Reshaping a minibinder against a bacterial thioesterase family protein

The starting design is a 94-residue minibinder that lays a four-stranded sheet against a mostly helical patch of its target, a bacterial thioesterase family protein. Every structure and binding outcome here is a computed prediction, with nothing measured at the bench.

Target sequence: MNETEKEALLQMVIEQFIPFNQMLGIRYVPGNPLLVSIENRPELVGNERRKMLHGGVIATLLDVAGGMAILKNFLDTNDVHSRADMAEKMVRVATIDLRVDYLRPGIGERFTAKAEIIRPGKRVTVTRMELHNEEDVLLALGTGTYAV

Starting design: MSFSLALPNDNGDVFILVAAKDKDGDDVVFLIRVRNNSSSSSSSSSSFDVDVDVDVRRRNPDTDDDELRRLLRKALKVAREALEEFIEEKKKLQ

This is the structural model for those sequences.
């Protein structure tokens, strides 16, 4: 796959293929590093008095970013031409553990998460994630362990 | 068409990615979601009631509209064939 095809696939998976991501309004943002983003809205608020993003939404953004880093790495290191290869990979990737450190209140209009693979593996991969608001304030850290 | 990939999700939607080149060699990618609107399994008669959503990503935003329409028509043929294969596979599992 060329880079345009990989980006189209990643965007489809993140924004359309997973109904939970679509319900939350999670968007793919191309770049280096790759990002996932969400616009704040009342349905995502966990603390209405302070307009704080729900901690579960923060965790979801971090987890989606981790999964995206793994899928991108798979596309970069494999020649994906069949439905069976892609579907098998997507079924096998599962979160084993997700640790979230909530550093600051989830205040902002837009939130972005990024991830990097810190320990690649054939069966288990470890990622590190960061979440920032639109003013580039670090709000949360994540560490994910994934079956691959 | 240089590349195609069809993926069913857990909701039964089928997502088809179709990659092509325009006449200038620039990438055009069609993202096609096919959703079956049949109200029950008994509606599996000779015709299907489906919704098709198409999203187009193109490297060159100035791609000629007639060329894009021609490419889209070809991409929809690929999507229909992928759906037909999916249906046949489902019948074999029953």
């Amino acid at each position: 796959m060329n880079e345009t095809e990989k980006e189209a696939l990643l965007q489809m998976v993140i924004e359309q293929f997973i109904p939970f991501n679509q319900m939350l309004g999670i968007r793919y943002v191309p770049g280096n590093p790759l990002l996932v983003s969400i616009e704040n809205r009342p349905e995502l608020v966990g603390n209405e008095r302070r307009k704080m993003l729900h901690g579960g939404v923060i965790a979801t953004l971090l987890d989606v970013a981790g999964g995206m880093a793994i899928l991108k790495n798979f596309l970069d290191t494999n020649d994906v031409h069949s439905r069976a290869d892609m579907a098998e990979k997507m079924v096998r990737v599962a979160t084993i553990d997700l640790r979230v450190d909530y550093l600051r209140p989830g205040i902002g209009e837009r939130f972005t998460a990024k991830a990097e693979i810190i320990r690649p593996g054939k069966r288990v991969t470890v990622t590190r994630m960061e979440l920032h608001n639109e003013e580039d304030v670090l709000l949360a850290l994540g560490t994910g362990t994934y079956a691959v | 068409m240089s590349f195609s990939l069809a993926l069913p999700n857990d909701n039964g939607d089928v997502f088809i990615l179709v990659a092509a080149k325009d006449k200038d060699g620039d990438d055009v990618v069609f993202l096609i979601r096919v959703r079956n609107n049949s109200s029950s399994s008994s509606s599996s008669s000779s015709s299907f009631d489906v919704d098709v959503d198409v999203d187009v990503r193109r490297r060159n935003p100035d791609t000629d509209d007639d060329e894009l329409r021609r490419l889209l028509r070809k991409a929809l043929k690929v999507a229909r064939e992928a759906l037909e294969e999916f249906i046949e596979e489902k019948k074999k599992l029953q």

Along the binder's first strand, F3 rests on target M1 and E5, while L5 and L7 between them cover target L9, F17 and the region around M86. Binder N9 hydrogen bonds to the backbone of target F17. From the middle strands, F15, L17, A19, V29 and L31 meet the target's first helix. Around the edges, binder D27 hydrogen bonds to target N2 and T4, binder R57 to target Q11, and binder E89 forms a salt bridge with target R83. Each candidate below is compared with its parent, the best design at that point.

1. Problem: Binder E67 sits in the helix, with no steady contact with the target. What happens to binding with E67D? Solution: Predicted binding stays put, and the parent is kept. The shorter aspartate doesn't engage the target either, so the interface probably sees little difference.

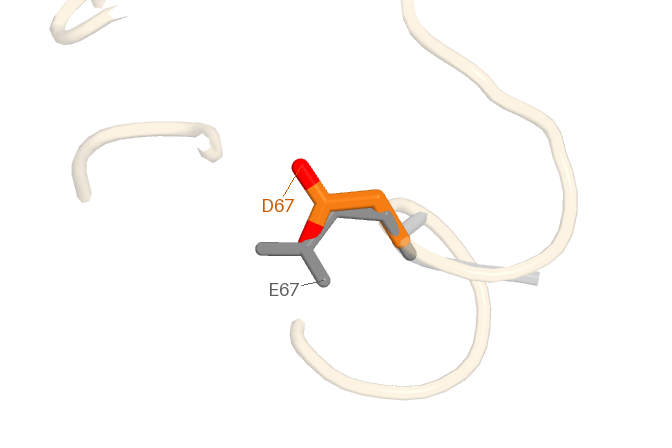
E67D, with the old side chain in gray and the new in orange; target residues, blue in close-ups, are too distant to appear here. The close-ups each come from a single predicted structure, whose polar contacts are dashed; the discussion ignores those that don't recur across predictions.

2. Problem: Binder N9, on the first strand, lies against target F17 and hydrogen bonds to its backbone. Does N9I leave affinity intact? Solution: No, predicted affinity drops, and the parent stays. The candidate has no reliable bound arrangement. Isoleucine's side chain cannot hydrogen bond, which suggests that the polar link matters.

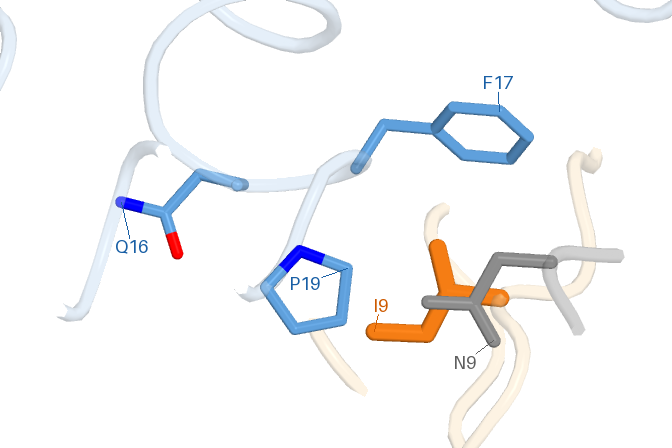
N9I beside target Q16, F17 and P19.

3. Problem: Binder N11, in a loop, only grazes target P19. What is the predicted binding consequence of N11A? Solution: Decline. The candidate cannot be placed on the target with confidence and is set aside. So faint a contact hardly explains this, though asparagine may help shape the loop.

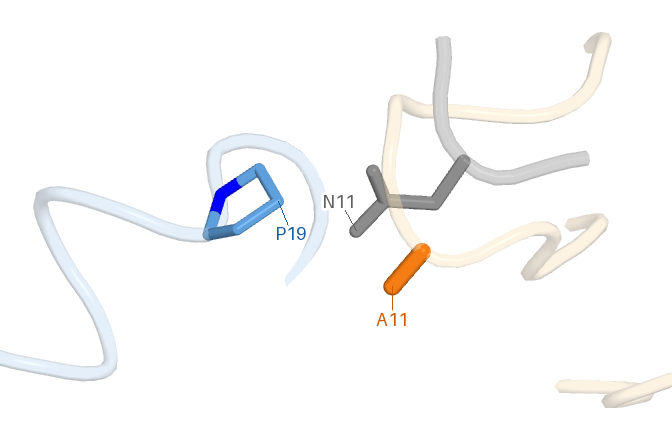
N11A near target P19.

4. Problem: Binder L5, on the first strand, touches target L9, S82, R83 and M86, and E89 in the binder's helix pairs with target R83. What happens with L5M and E89Y together? Solution: Predicted binding decreases, so the parent stands. No dependable pose emerges. Tyrosine cannot keep the salt bridge and methionine is more flexible than leucine, so either could be responsible.

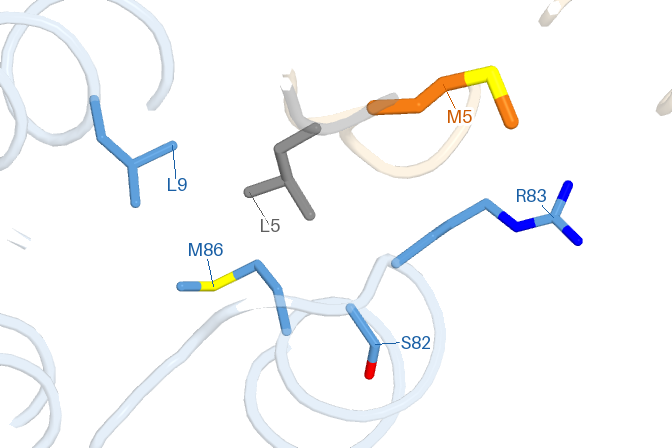
L5M among target L9, S82, R83 and M86.

5. Problem: Binder L17, on the second strand, rests on target A8 and L9, while D55 on the fourth brushes target Q16. Do L17I and D55N leave affinity intact? Solution: Yes, predicted affinity is about the same, and the parent is kept. Binder I17 meets target L9 and M12, N55 has no lasting contact, and binder L7 loses target M86. One branched hydrophobic residue apparently substitutes for another.

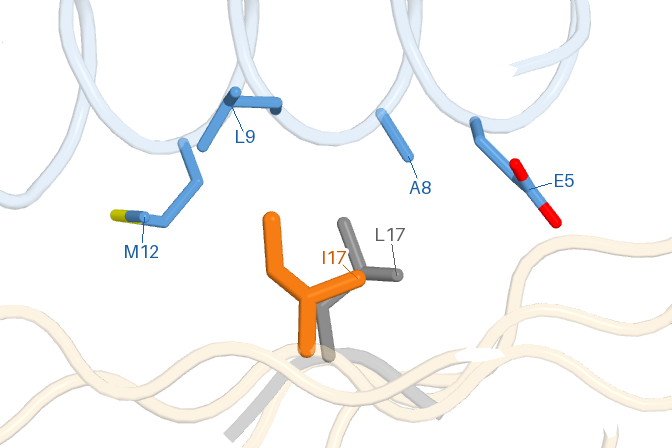
L17I with target E5, A8, L9 and M12.

6. Problem: Binder R69, in the helix, has no consistent partner on the target. What verdict describes the predicted effect of R69E on binding? Solution: None. The parent stays. Glutamate finds no partner either, which is probably why reversing the charge matters so little.

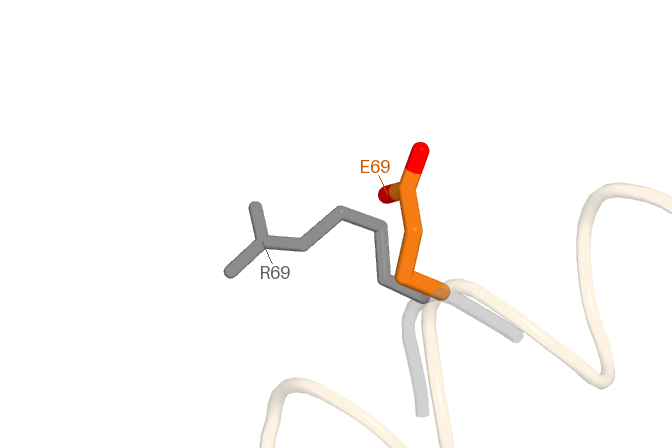
R69E, with no target residue near enough to draw.

7. Problem: Binder P8, on the first strand, leans on target R83, while the binder's loop residue D62 makes no steady contact. What happens to binding with P8E and D62S? Solution: Predicted binding increases, and this candidate becomes the parent. Binder E8 only skims target F17, and S62 remains unengaged, so the contacts don't explain the gain. Removing proline may let the strand form more regularly, but neither change is tested alone.

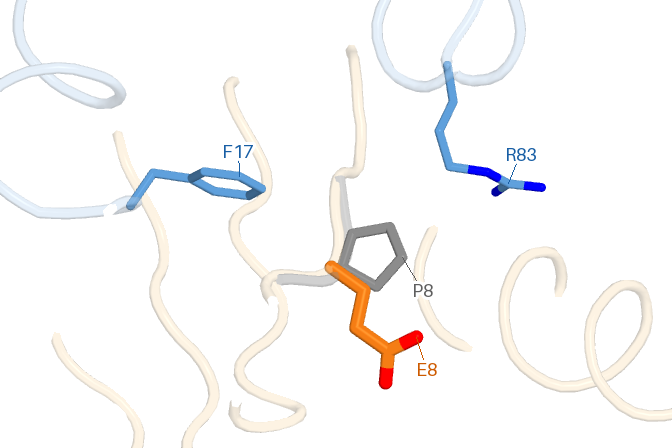
P8E with target F17 and R83.

8. Problem: Binder N9 still touches target F17 and bonds to its backbone. Is affinity unchanged by N9P? Solution: No, predicted affinity drops sharply, and the change is discarded. There is no trustworthy pose to inspect. Proline lacks both asparagine's side-chain amide and a backbone NH, so it likely removes the hydrogen bond and may distort the first strand too.

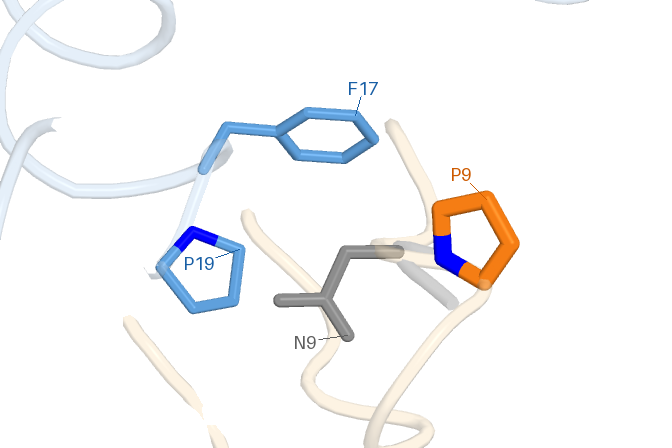
N9P next to target F17 and P19.

9. Problem: Binder A6, on the first strand, grazes target R83, and L17 on the second contacts target A8 and L9. What is the predicted effect of A6Q with L17F? Solution: None. The parent remains. The binder's new F17 reaches target E5, A8 and L9, but Q6 holds no contact and binder L5 loses target R83 and M86. The ring seems to fit, with gains and losses perhaps cancelling.

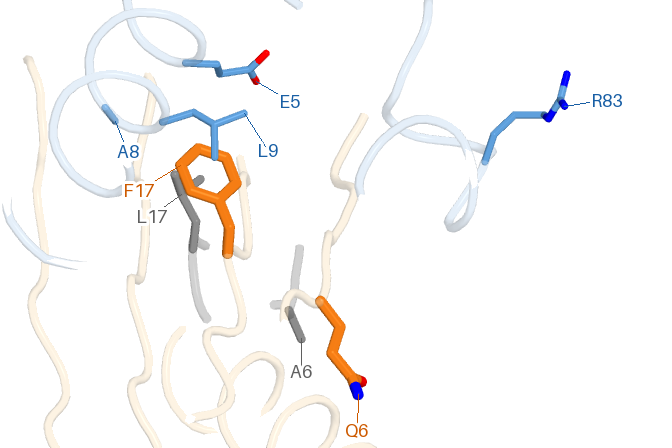
L17F and A6Q with target E5, A8, L9 and R83.

10. Problem: On the binder's first strand, F3 covers target M1 and E5, and N9 bonds to the backbone of target F17. What do F3Y and N9L do to binding? Solution: Predicted binding decreases, and the parent is kept. Binder Y3 now sits on target R83, while binder L9 touches target F17 without the hydrogen bond. Other contacts shift too, including a new bond from binder S4 to target E5. The result fits the earlier losses at position 9, although tyrosine may contribute.

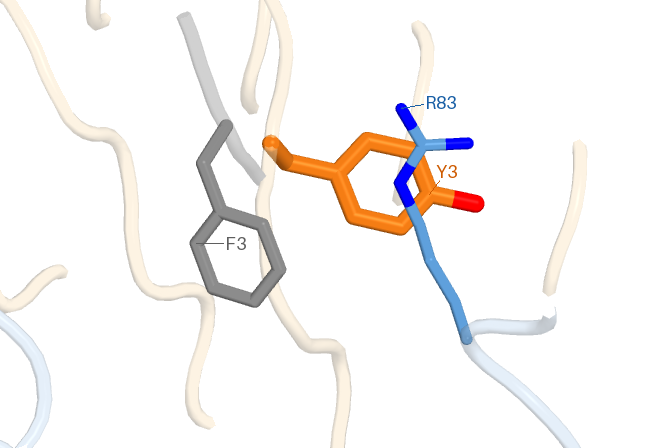
F3Y with target R83.

11. Problem: Binder A19, on the second strand, presses against target E5. Does A19G leave affinity intact? Solution: No, predicted affinity actually increases, making this the new parent. Glycine scarcely reaches target E5, and binder V29 gains contact with target T4. Removing the methyl group may let the sheet settle more comfortably against the target helix.

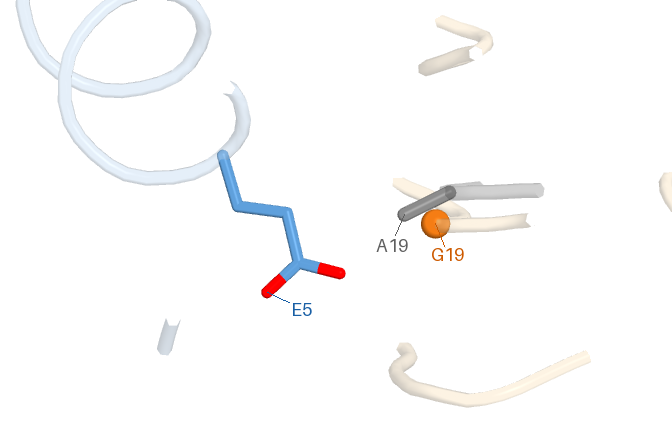
A19G beside target E5.

12. Problem: Binder L7, on the first strand, nestles among target F17, M86, A87 and M90. Which word sums up the predicted binding consequence of L7W? Solution: Decline, and a large one. The parent stays, and the candidate has no convincing placement. Tryptophan is probably too bulky for the hydrophobic hollow that leucine occupies.

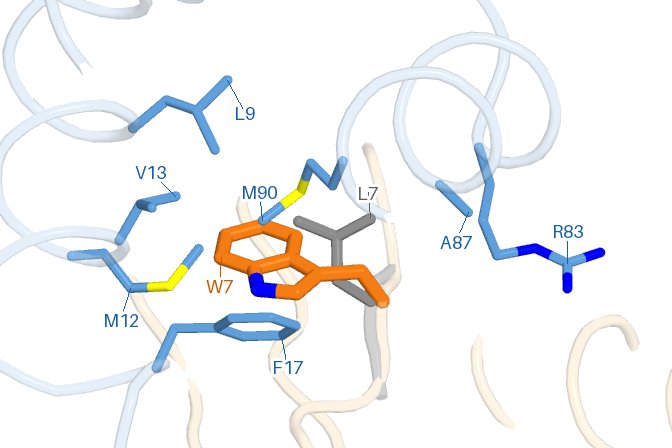
L7W among target L9, M12, V13, F17, R83, A87 and M90.

13. Problem: Binder V29, on the third strand, contacts target T4, E5 and A8. What happens to binding with V29G? Solution: Predicted binding decreases steeply, so valine is retained. The bound arrangement becomes uncertain. Valine both favors strands and supplies packing surface, so glycine may loosen the sheet while leaving a gap at the interface.

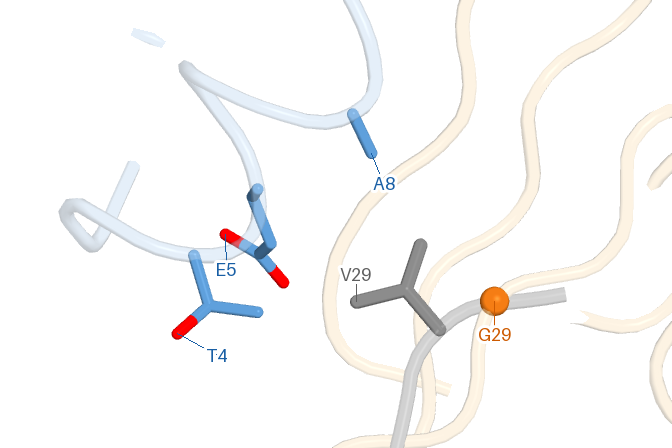
V29G with target T4, E5 and A8.

14. Problem: Binder R57, on the fourth strand, lies along target T4, E7 and A8, with a salt bridge to E7 and a hydrogen bond to target Q11. Does R57M leave affinity where it is? Solution: No, predicted affinity rises, and this candidate becomes the parent. Methionine packs against target A8, Q11 and M12. Among other shifts, binder L17 trades target A8 for M12, binder R58 takes over target T4 from V29, and binder D27 nears the like-charged target E5. Better nonpolar packing around target M12 plausibly outweighs the lost polar links.

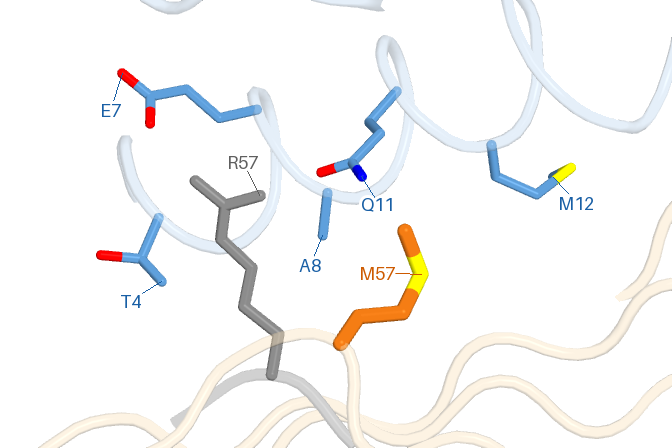
R57M with target T4, E7, A8, Q11 and M12.

15. Problem: In the binder's sheet, L17 touches target L9 and M12, and M57 touches target A8, Q11 and M12. What is predicted for binding with L17M and M57H? Solution: Decline. The parent stands. Binder M17 meets target E5 and L9, while H57 keeps only target A8. Both positions let go of target M12, a likely cost that cannot be assigned to either change alone.

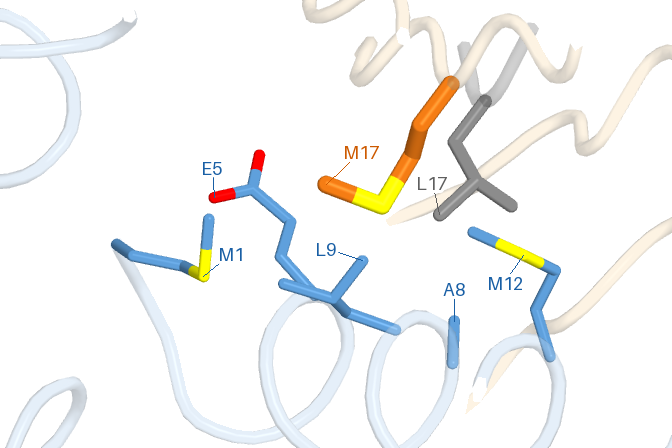
L17M with target M1, E5, A8, L9 and M12.

16. Problem: Binder L7, on the first strand, now rests on target F17 and A87, and R35 on the third brushes target Q22. How does binding respond to L7N and R35Q? Solution: Predicted binding decreases greatly, and neither change is kept. Binder N7 retains leucine's neighbors, while Q35 has no steady contact. Putting a polar amide in a greasy site is the likelier cause, though the pair leaves that unproven.

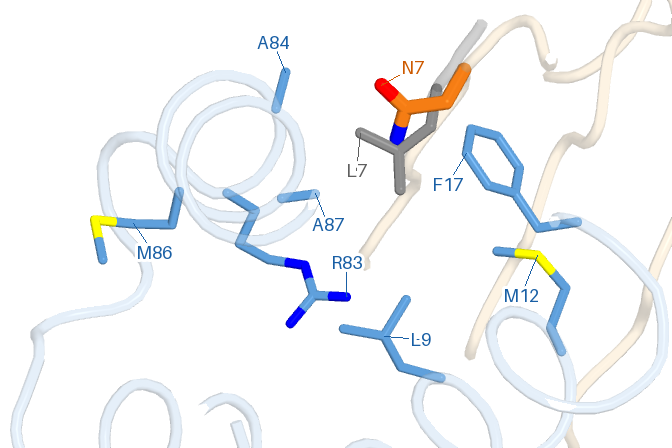
L7N among target L9, M12, F17, R83, A84, M86 and A87.

17. Problem: Binder R59 sits in a loop without a lasting target contact. Does R59K leave affinity intact? Solution: No, predicted affinity drops, and the parent stays. Lysine reaches target T4, as does binder V29, and binder L17 regains target A8. However, binder L17 and M57 both lose target M12, so this conservative swap may tilt the sheet away from useful packing.

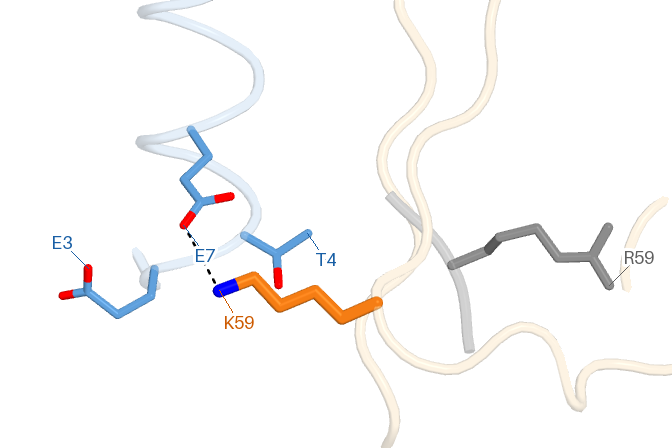
R59K near target E3, T4 and E7.

18. Problem: Binder R33, on the third strand, touches and hydrogen bonds to target Q16. Binder R58, on the fourth, lies on target T4 and A8 and bonds to target Q11. What verdict describes the predicted effect of R33K with R58N? Solution: Decline. The parent is kept. Binder K33 retains only its hydrogen bond, and N58 only its contact with target T4. Arginine's reach probably helps at one or both sites.

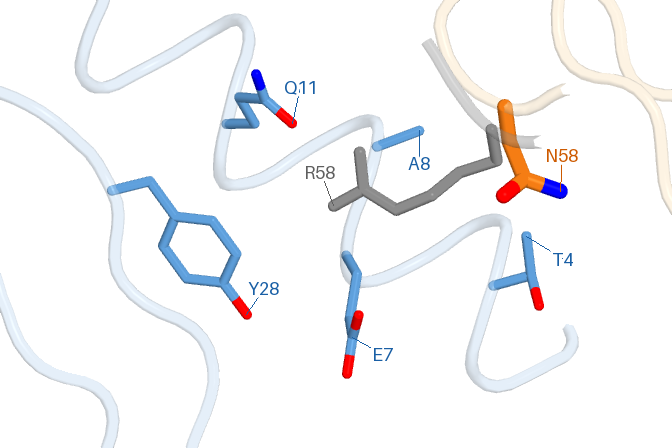
R58N with target T4, E7, A8, Q11 and Y28.

The best design overall is candidate 14, which carries P8E, D62S, A19G and R57M. It is predicted to bind far better than the starting design, and its interface is modelled with confidence.

Final design: MSFSLALENDNGDVFILVGAKDKDGDDVVFLIRVRNNSSSSSSSSSSFDVDVDVDVMRRNPSTDDDELRRLLRKALKVAREALEEFIEEKKKLQ

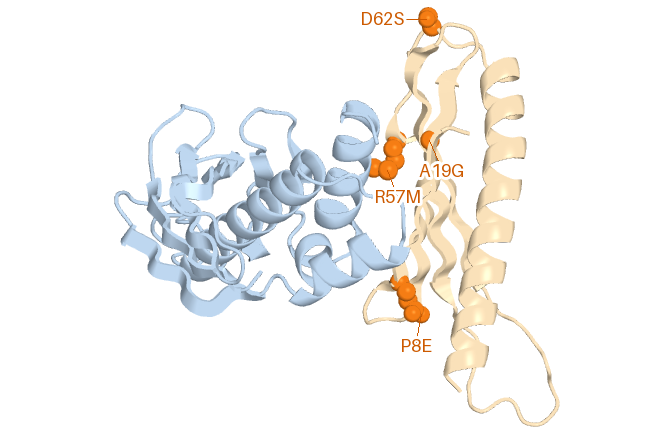
The final complex, with the target in pale blue, the binder in pale orange and side chains that differ from the start as orange spheres.

So what does this target want from a binder? The predictions favor a hydrophobic sheet face, built from binder F3, L5, L7, F15, L17, V29, L31 and M57, that covers target A8, L9, M12, F17 and their neighbors. Position 7 appears to need a leucine-sized nonpolar side chain, and position 29 prefers valine to glycine. Position 19 does better with glycine than alanine, and position 57 with a methionine that reaches target M12. Position 17 is more forgiving, accepting isoleucine or phenylalanine in paired changes.

Around that core, the predictions favor asparagine at binder position 9, bonded to the backbone of target F17. The best model also links binder D27 to target N2 and T4, binder R33 to target Q16, binder R58 to target Q11, and binder E89 to target R83, though no candidate isolates their worth. The things to avoid are replacing binder N9 or N11, crowding position 7 or making it polar, stripping the side chain from position 29, and any change that draws the sheet away from target M12.